Client: The target is thioredoxin from Planomicrobium sp. YIM 101495, with this sequence: MAIVHGTDQNFKQEIAEGLVLVDFWATWCGPCKMIAPVLEELDAEMSDKVKIVKVDVDENQGTASDYGIMSIPTLLLMKDGETVDKVVGFRPKEALAELVNQHA

The starting design is a 74-residue minibinder: SRFADALFIQRFLHENGFSEEAFEEFVEFAENVDDDDAFREVRELAEEAERSGMSEEEFRERFREIAEEYLRRR

Modelled complex:
């Protein structure tokens, strides 16, 4: 399973069904870079439970604005197109896995 | 919009080599203030800082003055 790159054109389709963890990031954001390997590990271990979508906020300002992203990194946990949880800042893999399991 | 202004300000802090403390201080403001004018004022401060070579110390002092003004109005 590969991590999906969300865009202003595909985002609503990519989050429409199931449990989706969305990572809002930018290339200039140091803490965002620390999350990237965490998400690769989470995907390898939990892709049967959660889909991971990454959104570059510089390239996709429409999506970031639509979901009220005021700072990065911000992760949204979405279930069937609705936001069910929000995490601001870096979190280790175990914390994100626990969040996913709470809503699976 | 305040969303675009917020991202501009975060990028400014990064590109000008400001400390993680400055970044964290802005994130706290951004997650607790819901006022378009507040974000516009901070963005204008950032633009002034780029033009003038403003120090991190001066930027943070002036940023706190703006933040306090809007928090006092709540």
């Amino acid at each position: 399973m590969a991590i999906v790159h969300g865009t202003d054109q595909n985002f609503k389709q990519e989050i429409a069904e199931g449990l989706v963890l969305v990572d809002f990031w930018a290339t200039w954001c140091g803490p965002c870079k620390m999350i990237a390997p965490v998400l690769e590990e989470l995907d390898a271990e939990m892709s049967d439970k959660v889909k991971i979508v990454k959104v570059d906020v510089d390239e996709n300002q429409g999506t970031a604005s639509d979901y009220g992203i005021m700072s990065i990194p911000t992760l949204l946990l979405m279930k069937d197109g609705e936001t069910v949880d929000k995490v601001v800042g870096f979190r280790p893999k175990e914390a994100l896995a626990e969040l996913v399991n709470q809503h699976a | 919009s305040r969303f675009a202004d917020a991202l501009f300000i975060q990028r400014f802090l990064h590109e000008n080599g400001f400390s993680e403390e400055a970044f964290e201080e802005f994130v706290e403001f951004a997650e607790n203030v819901d006022d378009d004018d507040a974000f516009r004022e901070v963005r204008e401060l950032a633009e002034e800082a780029e033009r003038s070579g403003m120090s991190e110390e001066e930027f943070r002092e002036r940023f706190r003055e703006i933040a306090e003004e809007y928090l006092r109005r709540r």

Consultant: All the structures and effects discussed here are computational predictions about the binding interface, not measurements.

Client: With the starting design as our template, what does Glu31→Ile do?

Consultant: It is predicted to be damaging. Glu31, on the binder's second helix, hydrogen-bonds to target Ser71 and forms a salt bridge with target Lys86. Isoleucine can do neither and finds no lasting contact, while the binder's Val27 also slips away from that serine.

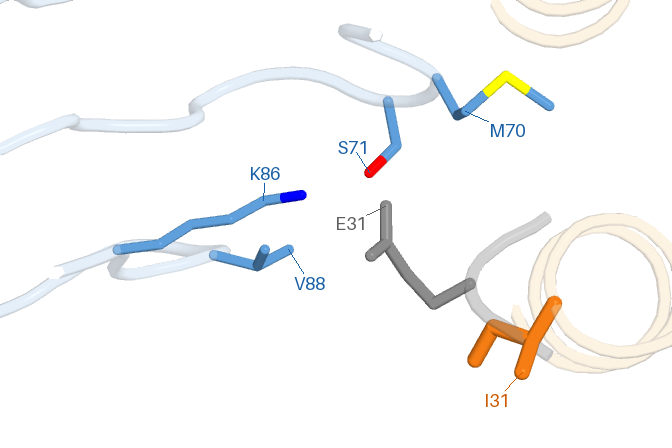
Glu31→Ile beside target Met70, Ser71, Lys86 and Val88, with the old side chain gray, the new one orange and target residues blue. Each close-up shows one of several predicted models, with close polar atoms joined by dashes; only those that persist from model to model count as bonds in the text.

Client: What about Gln10→Leu, on the binder's first helix?

Consultant: That design scores far below the template. Gln10 lies against target Trp28 and Ser71 and hydrogen-bonds to the backbone of target Ile72. With leucine, the model cannot place the binder reliably. Leucine has no amide, so the missing backbone bond is a plausible cause.

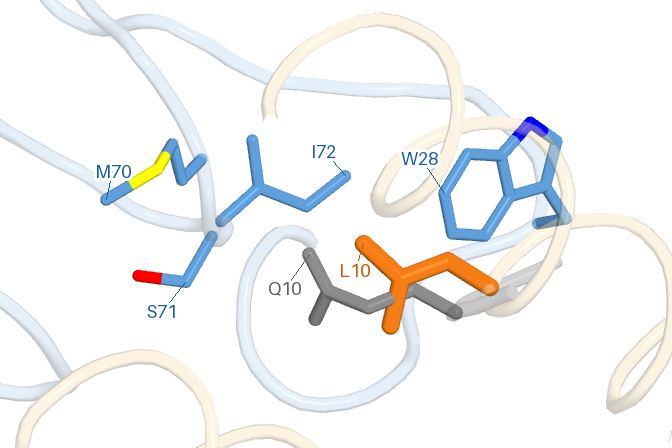
Gln10→Leu with target Trp28, Met70, Ser71 and Ile72.

Client: And Arg11→Pro, one residue along?

Consultant: The modelled interface deteriorates. Arg11 rests on target Trp28 and pairs with the negative charge of target Asp58. Proline keeps the tryptophan contact but loses the salt bridge, and the binder's Val27 leaves target Ser71. Proline also tends to distort helices, which may add to the cost.

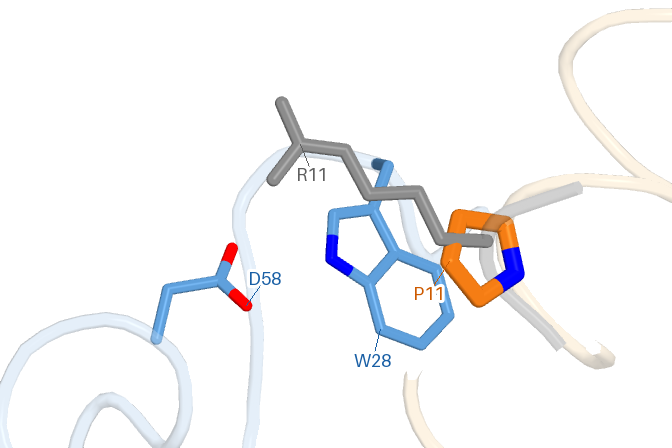
Arg11→Pro near target Trp28 and Asp58.

Client: How does Arg11→Thr fare?

Consultant: It is much less likely to bind, by the model. No dependable binding arrangement emerges, so there are no new contacts to inspect. Threonine is short and uncharged, and presumably cannot reproduce arginine's reach across target Trp28 to Asp58.

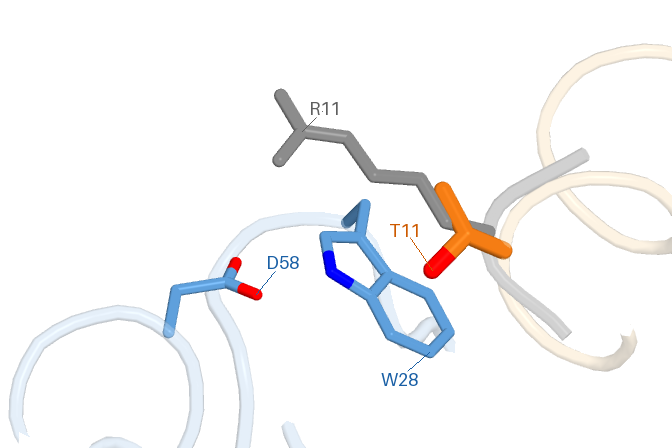
Arg11→Thr alongside target Trp28 and Asp58.

Client: What happens with Arg11→Ser?

Consultant: We expect a weaker binder than the template. Serine still touches target Trp28, but the salt bridge to target Asp58 is gone. Together, these replacements suggest that a long, positive side chain suits the position, although the contacts do not explain why threonine costs more than serine or proline.

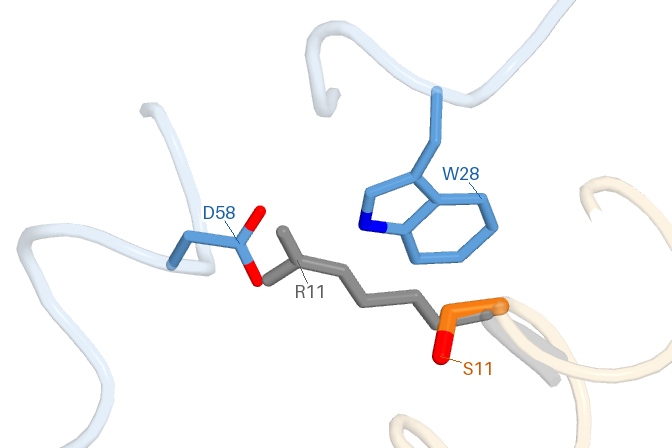
Arg11→Ser with target Trp28 and Asp58.

Client: Back at position 10, what is the prediction for Gln10→Glu?

Consultant: It is severely damaging, and the binder's placement becomes uncertain. Glutamate has nearly the shape of glutamine, but carries a negative charge and cannot donate a hydrogen bond. The target backbone at Ile72 may need that donor, and a charge could be costly to bury beside target Trp28.

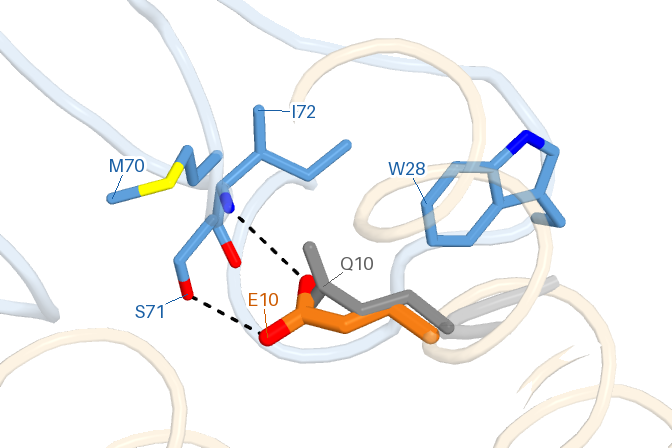
Gln10→Glu among target Trp28, Met70, Ser71 and Ile72.

Client: And Gln10→Met?

Consultant: This scores below the template. Methionine fits against target Trp28, Ser71 and Ile72, and the binder's Phe3 picks up target Gln61, but the backbone hydrogen bond disappears. A flexible, unbranched chain seems able to fill glutamine's space without making up for its polar tip.

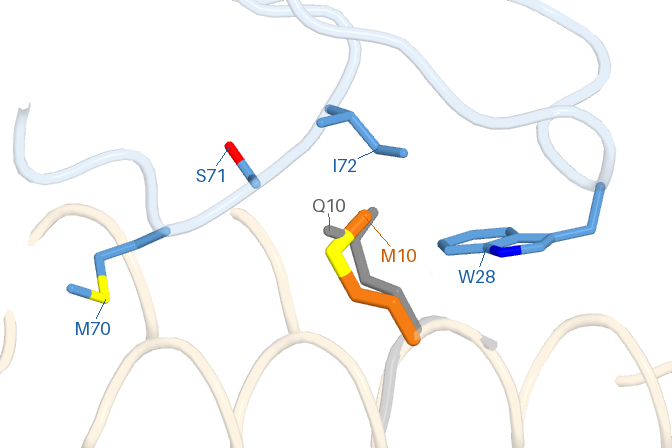
Gln10→Met with target Trp28, Met70, Ser71 and Ile72.

Client: What does methionine do on the second helix, as Glu31→Met?

Consultant: By the model, binding becomes less likely. Like isoleucine, methionine gives up the polar links to target Ser71 and Lys86 and makes no persistent contact instead. Elsewhere, the binder's Leu7 gains target Ser71 while its Phe3 loses target Ser65. I infer that position 31 favors a polar or acidic group over a hydrophobic one.

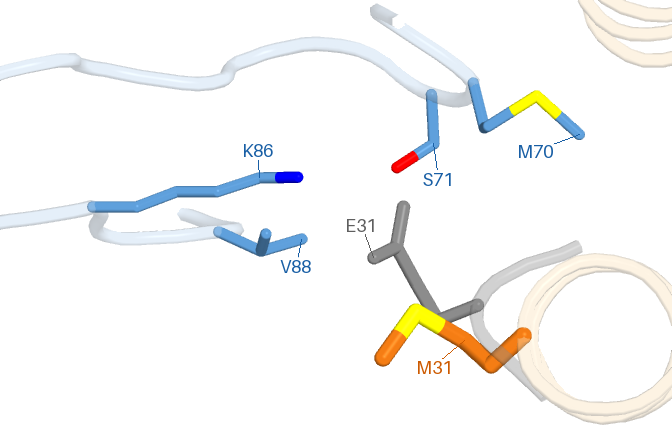
Glu31→Met near target Met70, Ser71, Lys86 and Val88.

Client: How about Gln10→Tyr?

Consultant: The modelled interface deteriorates sharply, leaving no trustworthy docked structure. Tyrosine can donate a hydrogen bond, but from the end of a large, rigid ring. It probably cannot fit beside target Trp28 and Ser71 while reaching the backbone as glutamine does.

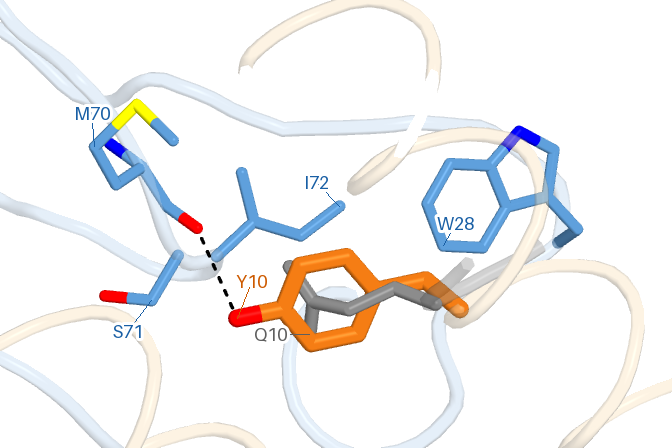
Gln10→Tyr beside target Trp28, Met70, Ser71 and Ile72.

Client: What about Phe39→Tyr, on the binder's third helix?

Consultant: It is predicted to be tolerated, scoring about level with the template, which stays unchanged. Either ring sits against target Met70, so the hydroxyl appears to add little. The binder loses the Val27 contact with target Ser71 and the Glu31 salt bridge to target Lys86, suggesting that neither is indispensable.

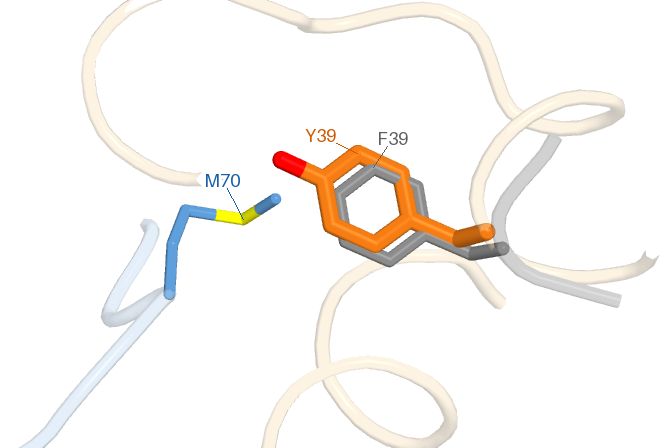
Phe39→Tyr next to target Met70.

Client: Where does Gln10→Arg come out?

Consultant: Far below the template, with no convincing placement on the target. Arginine has hydrogen-bond donors, but is longer than glutamine and charged. Taken with the other replacements, this suggests that the site by target Ile72 needs a neutral polar group at a particular reach.

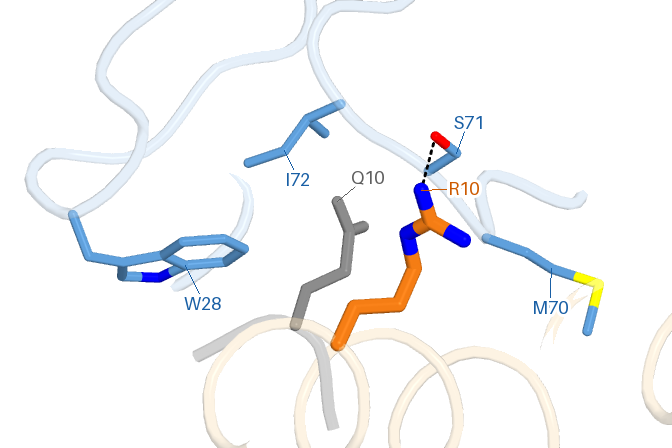
Gln10→Arg with target Trp28, Met70, Ser71 and Ile72.

Client: What is the effect of Ala6→Leu?

Consultant: The design is expected to be a weaker binder. Ala6, on the first helix, touches target Met70, and leucine does too. Its neighbors rearrange, though: binder Phe3 trades target Ser65 for Val57 and Gln61, and binder Leu7 meets target Trp28. The added bulk may nudge the helix into a less favorable position despite the new contacts.

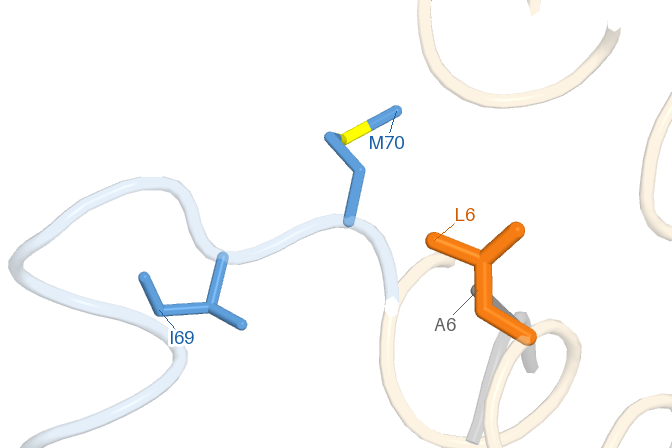
Ala6→Leu near target Ile69 and Met70.

Client: And Ala6→Tyr?

Consultant: That is predicted to be very damaging, and the model no longer settles on how the binder docks. Since leucine costs something and the larger tyrosine costs more, the helix probably passes so close to target Met70 that only a small side chain fits comfortably.

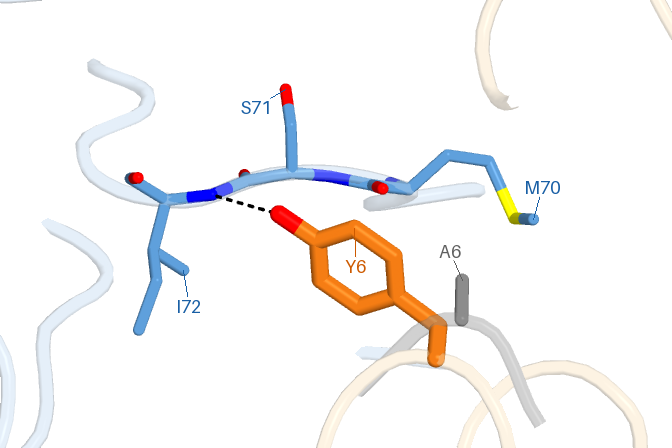
Ala6→Tyr beside target Met70, Ser71 and Ile72.

Client: What does Phe3→Gln do, near the start of that helix?

Consultant: The modelled interface improves, and this design becomes the template. Phenylalanine lies against target Ser65, Gly68 and Met70. Glutamine preserves those contacts, adds target Ile69 and hydrogen-bonds to its backbone, while binder Leu7 gains target Ser71. The likely advantage is that an amide can satisfy an exposed loop backbone that a phenyl ring can only cover.

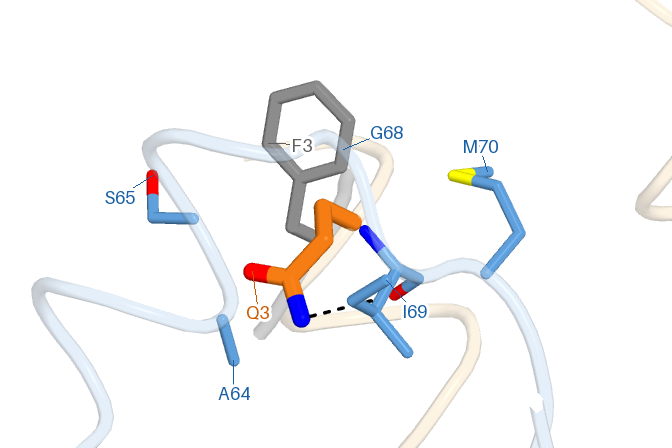
Phe3→Gln with target Ala64, Ser65, Gly68, Ile69 and Met70.

Client: With Gln3 in place, how does Gln10→Met fare?

Consultant: It scores below the new template. Methionine touches target Trp28 and Ser71 but again lacks the bond to the target's Ile72 backbone. Binder Arg2 also loses target Met70, and binder Gln3 loses target Ser65. The new hydrogen bond at position 3 does not seem to make the one at position 10 expendable.

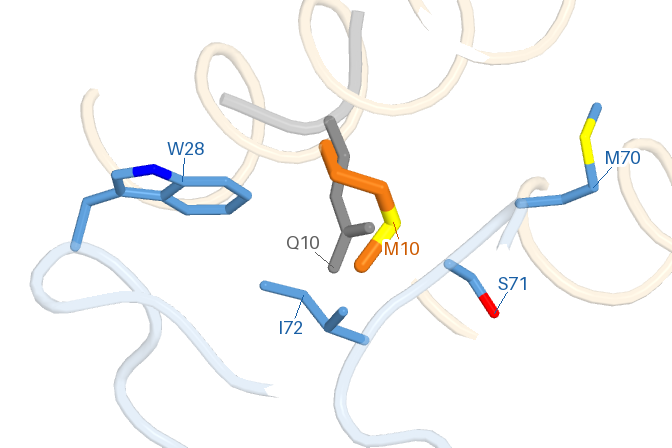
Gln10→Met amid target Trp28, Met70, Ser71 and Ile72.

Client: What about His14→Gln, farther along the first helix?

Consultant: It is predicted to be advantageous, so the template now carries Gln3 and Gln14. In the previous template, histidine leans on target Trp28, whereas glutamine only grazes target Trp28, Cys29, Gly30 and Pro31. Binder Gln10 gains packing against target Ile72, and binder Glu31 loses its hydrogen bond to target Ser71. Gln10 may be seating better, but the contacts give no clear explanation.

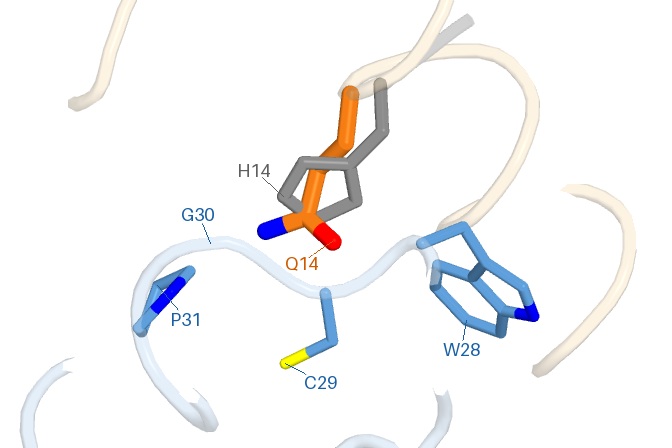
His14→Gln near target Trp28, Cys29, Gly30 and Pro31.

Client: How does Arg2→Val compare?

Consultant: It is less likely to bind, according to the model. Valine touches target Met70 just as arginine does, but neighboring binder Gln3 loses its packing and backbone hydrogen bond with target Ile69. The cost may therefore be indirect: valine is branched near the backbone, suits helices less well and could unsettle this first turn.

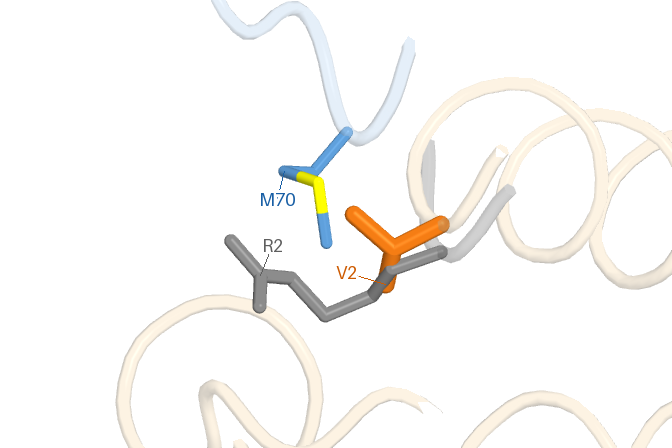
Arg2→Val next to target Met70.

Client: And Leu7→His?

Consultant: We expect a much weaker binder. Leu7, on the first helix, nestles against target Val57 and Ser71. Histidine instead contacts target Trp28 and hydrogen-bonds to target Asp58. Binder Glu31 regains its bond to target Ser71, but binder Gln3 loses packing on target Gly68 and Ile69. The added hydrogen bonds apparently cannot repay the lost packing, including the hydrophobic fit against the valine.

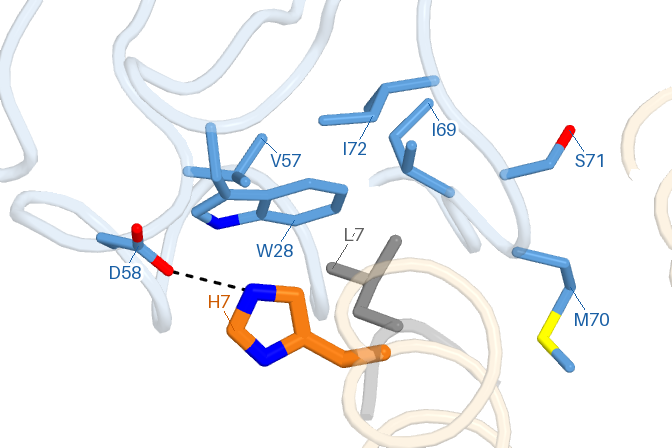
Leu7→His among target Trp28, Val57, Asp58, Ile69, Met70, Ser71 and Ile72.

Client: What does Phe23→Tyr do, on the second helix?

Consultant: It scores above the template and is carried forward. Phenylalanine only brushes target Ile72, while tyrosine rests against target Pro31 and hydrogen-bonds to the Ile72 backbone. The same mutation makes little difference at binder position 39, so the benefit here probably comes from the hydroxyl having a backbone partner within reach.

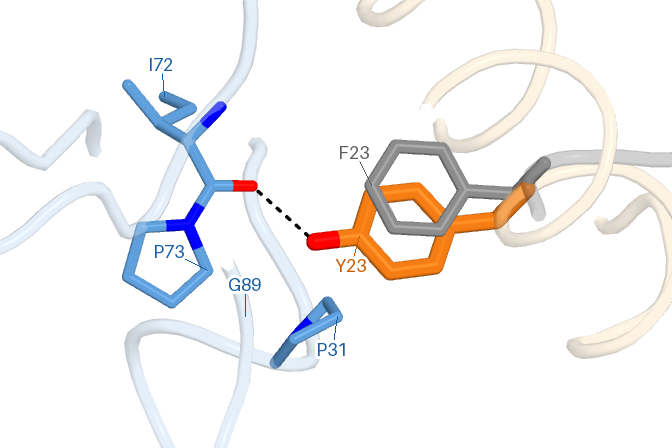
Phe23→Tyr with target Pro31, Ile72, Pro73 and Gly89.

Client: Which design is the best overall?

Consultant: It is Phe3→Gln + His14→Gln + Phe23→Tyr, which scores far above the starting design and has a confidently predicted interface. Its sequence is: SRQADALFIQRFLQENGFSEEAYEEFVEFAENVDDDDAFREVRELAEEAERSGMSEEEFRERFREIAEEYLRRR

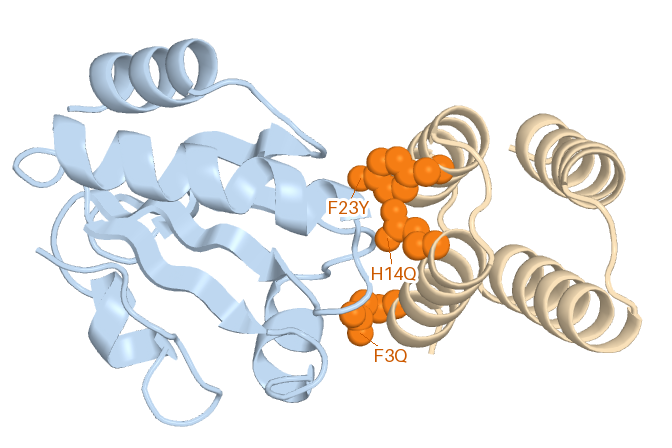
The whole final complex, with the target pale blue, the binder pale orange and side chains that differ from the start as orange spheres.

Client: So what does this target want from a binder?

Consultant: The predictions favor neutral polar side chains that hydrogen-bond to the target's loop backbone: binder Gln3 to Ile69, and binder Gln10 and Tyr23 to Ile72. Gln10 looks especially demanding, since every replacement tried is predicted to be damaging.

Around those bonds, they favor close packing. Target Met70 is surrounded by the binder's Arg2, Gln3, a small Ala6 and an aromatic ring at position 39, while hydrophobic binder Leu7 covers target Val57. Target Trp28 is met by the binder's Gln10, Arg11, Gln14 and Glu15, with glutamine preferred to histidine at position 14. Arginine remains the choice at position 11, although its salt bridge to target Asp58 is absent from the final model, so its length may matter as well as its charge. Binder Glu31 pairs with target Lys86 and touches target Val88.

On the binder, the predictions argue against valine at position 2, bulk at 6, histidine at 7, short side chains or proline at 11, and hydrophobic replacements at 31. Above all, they disfavor trading the amide at position 10 for a charged, aromatic or purely hydrophobic group.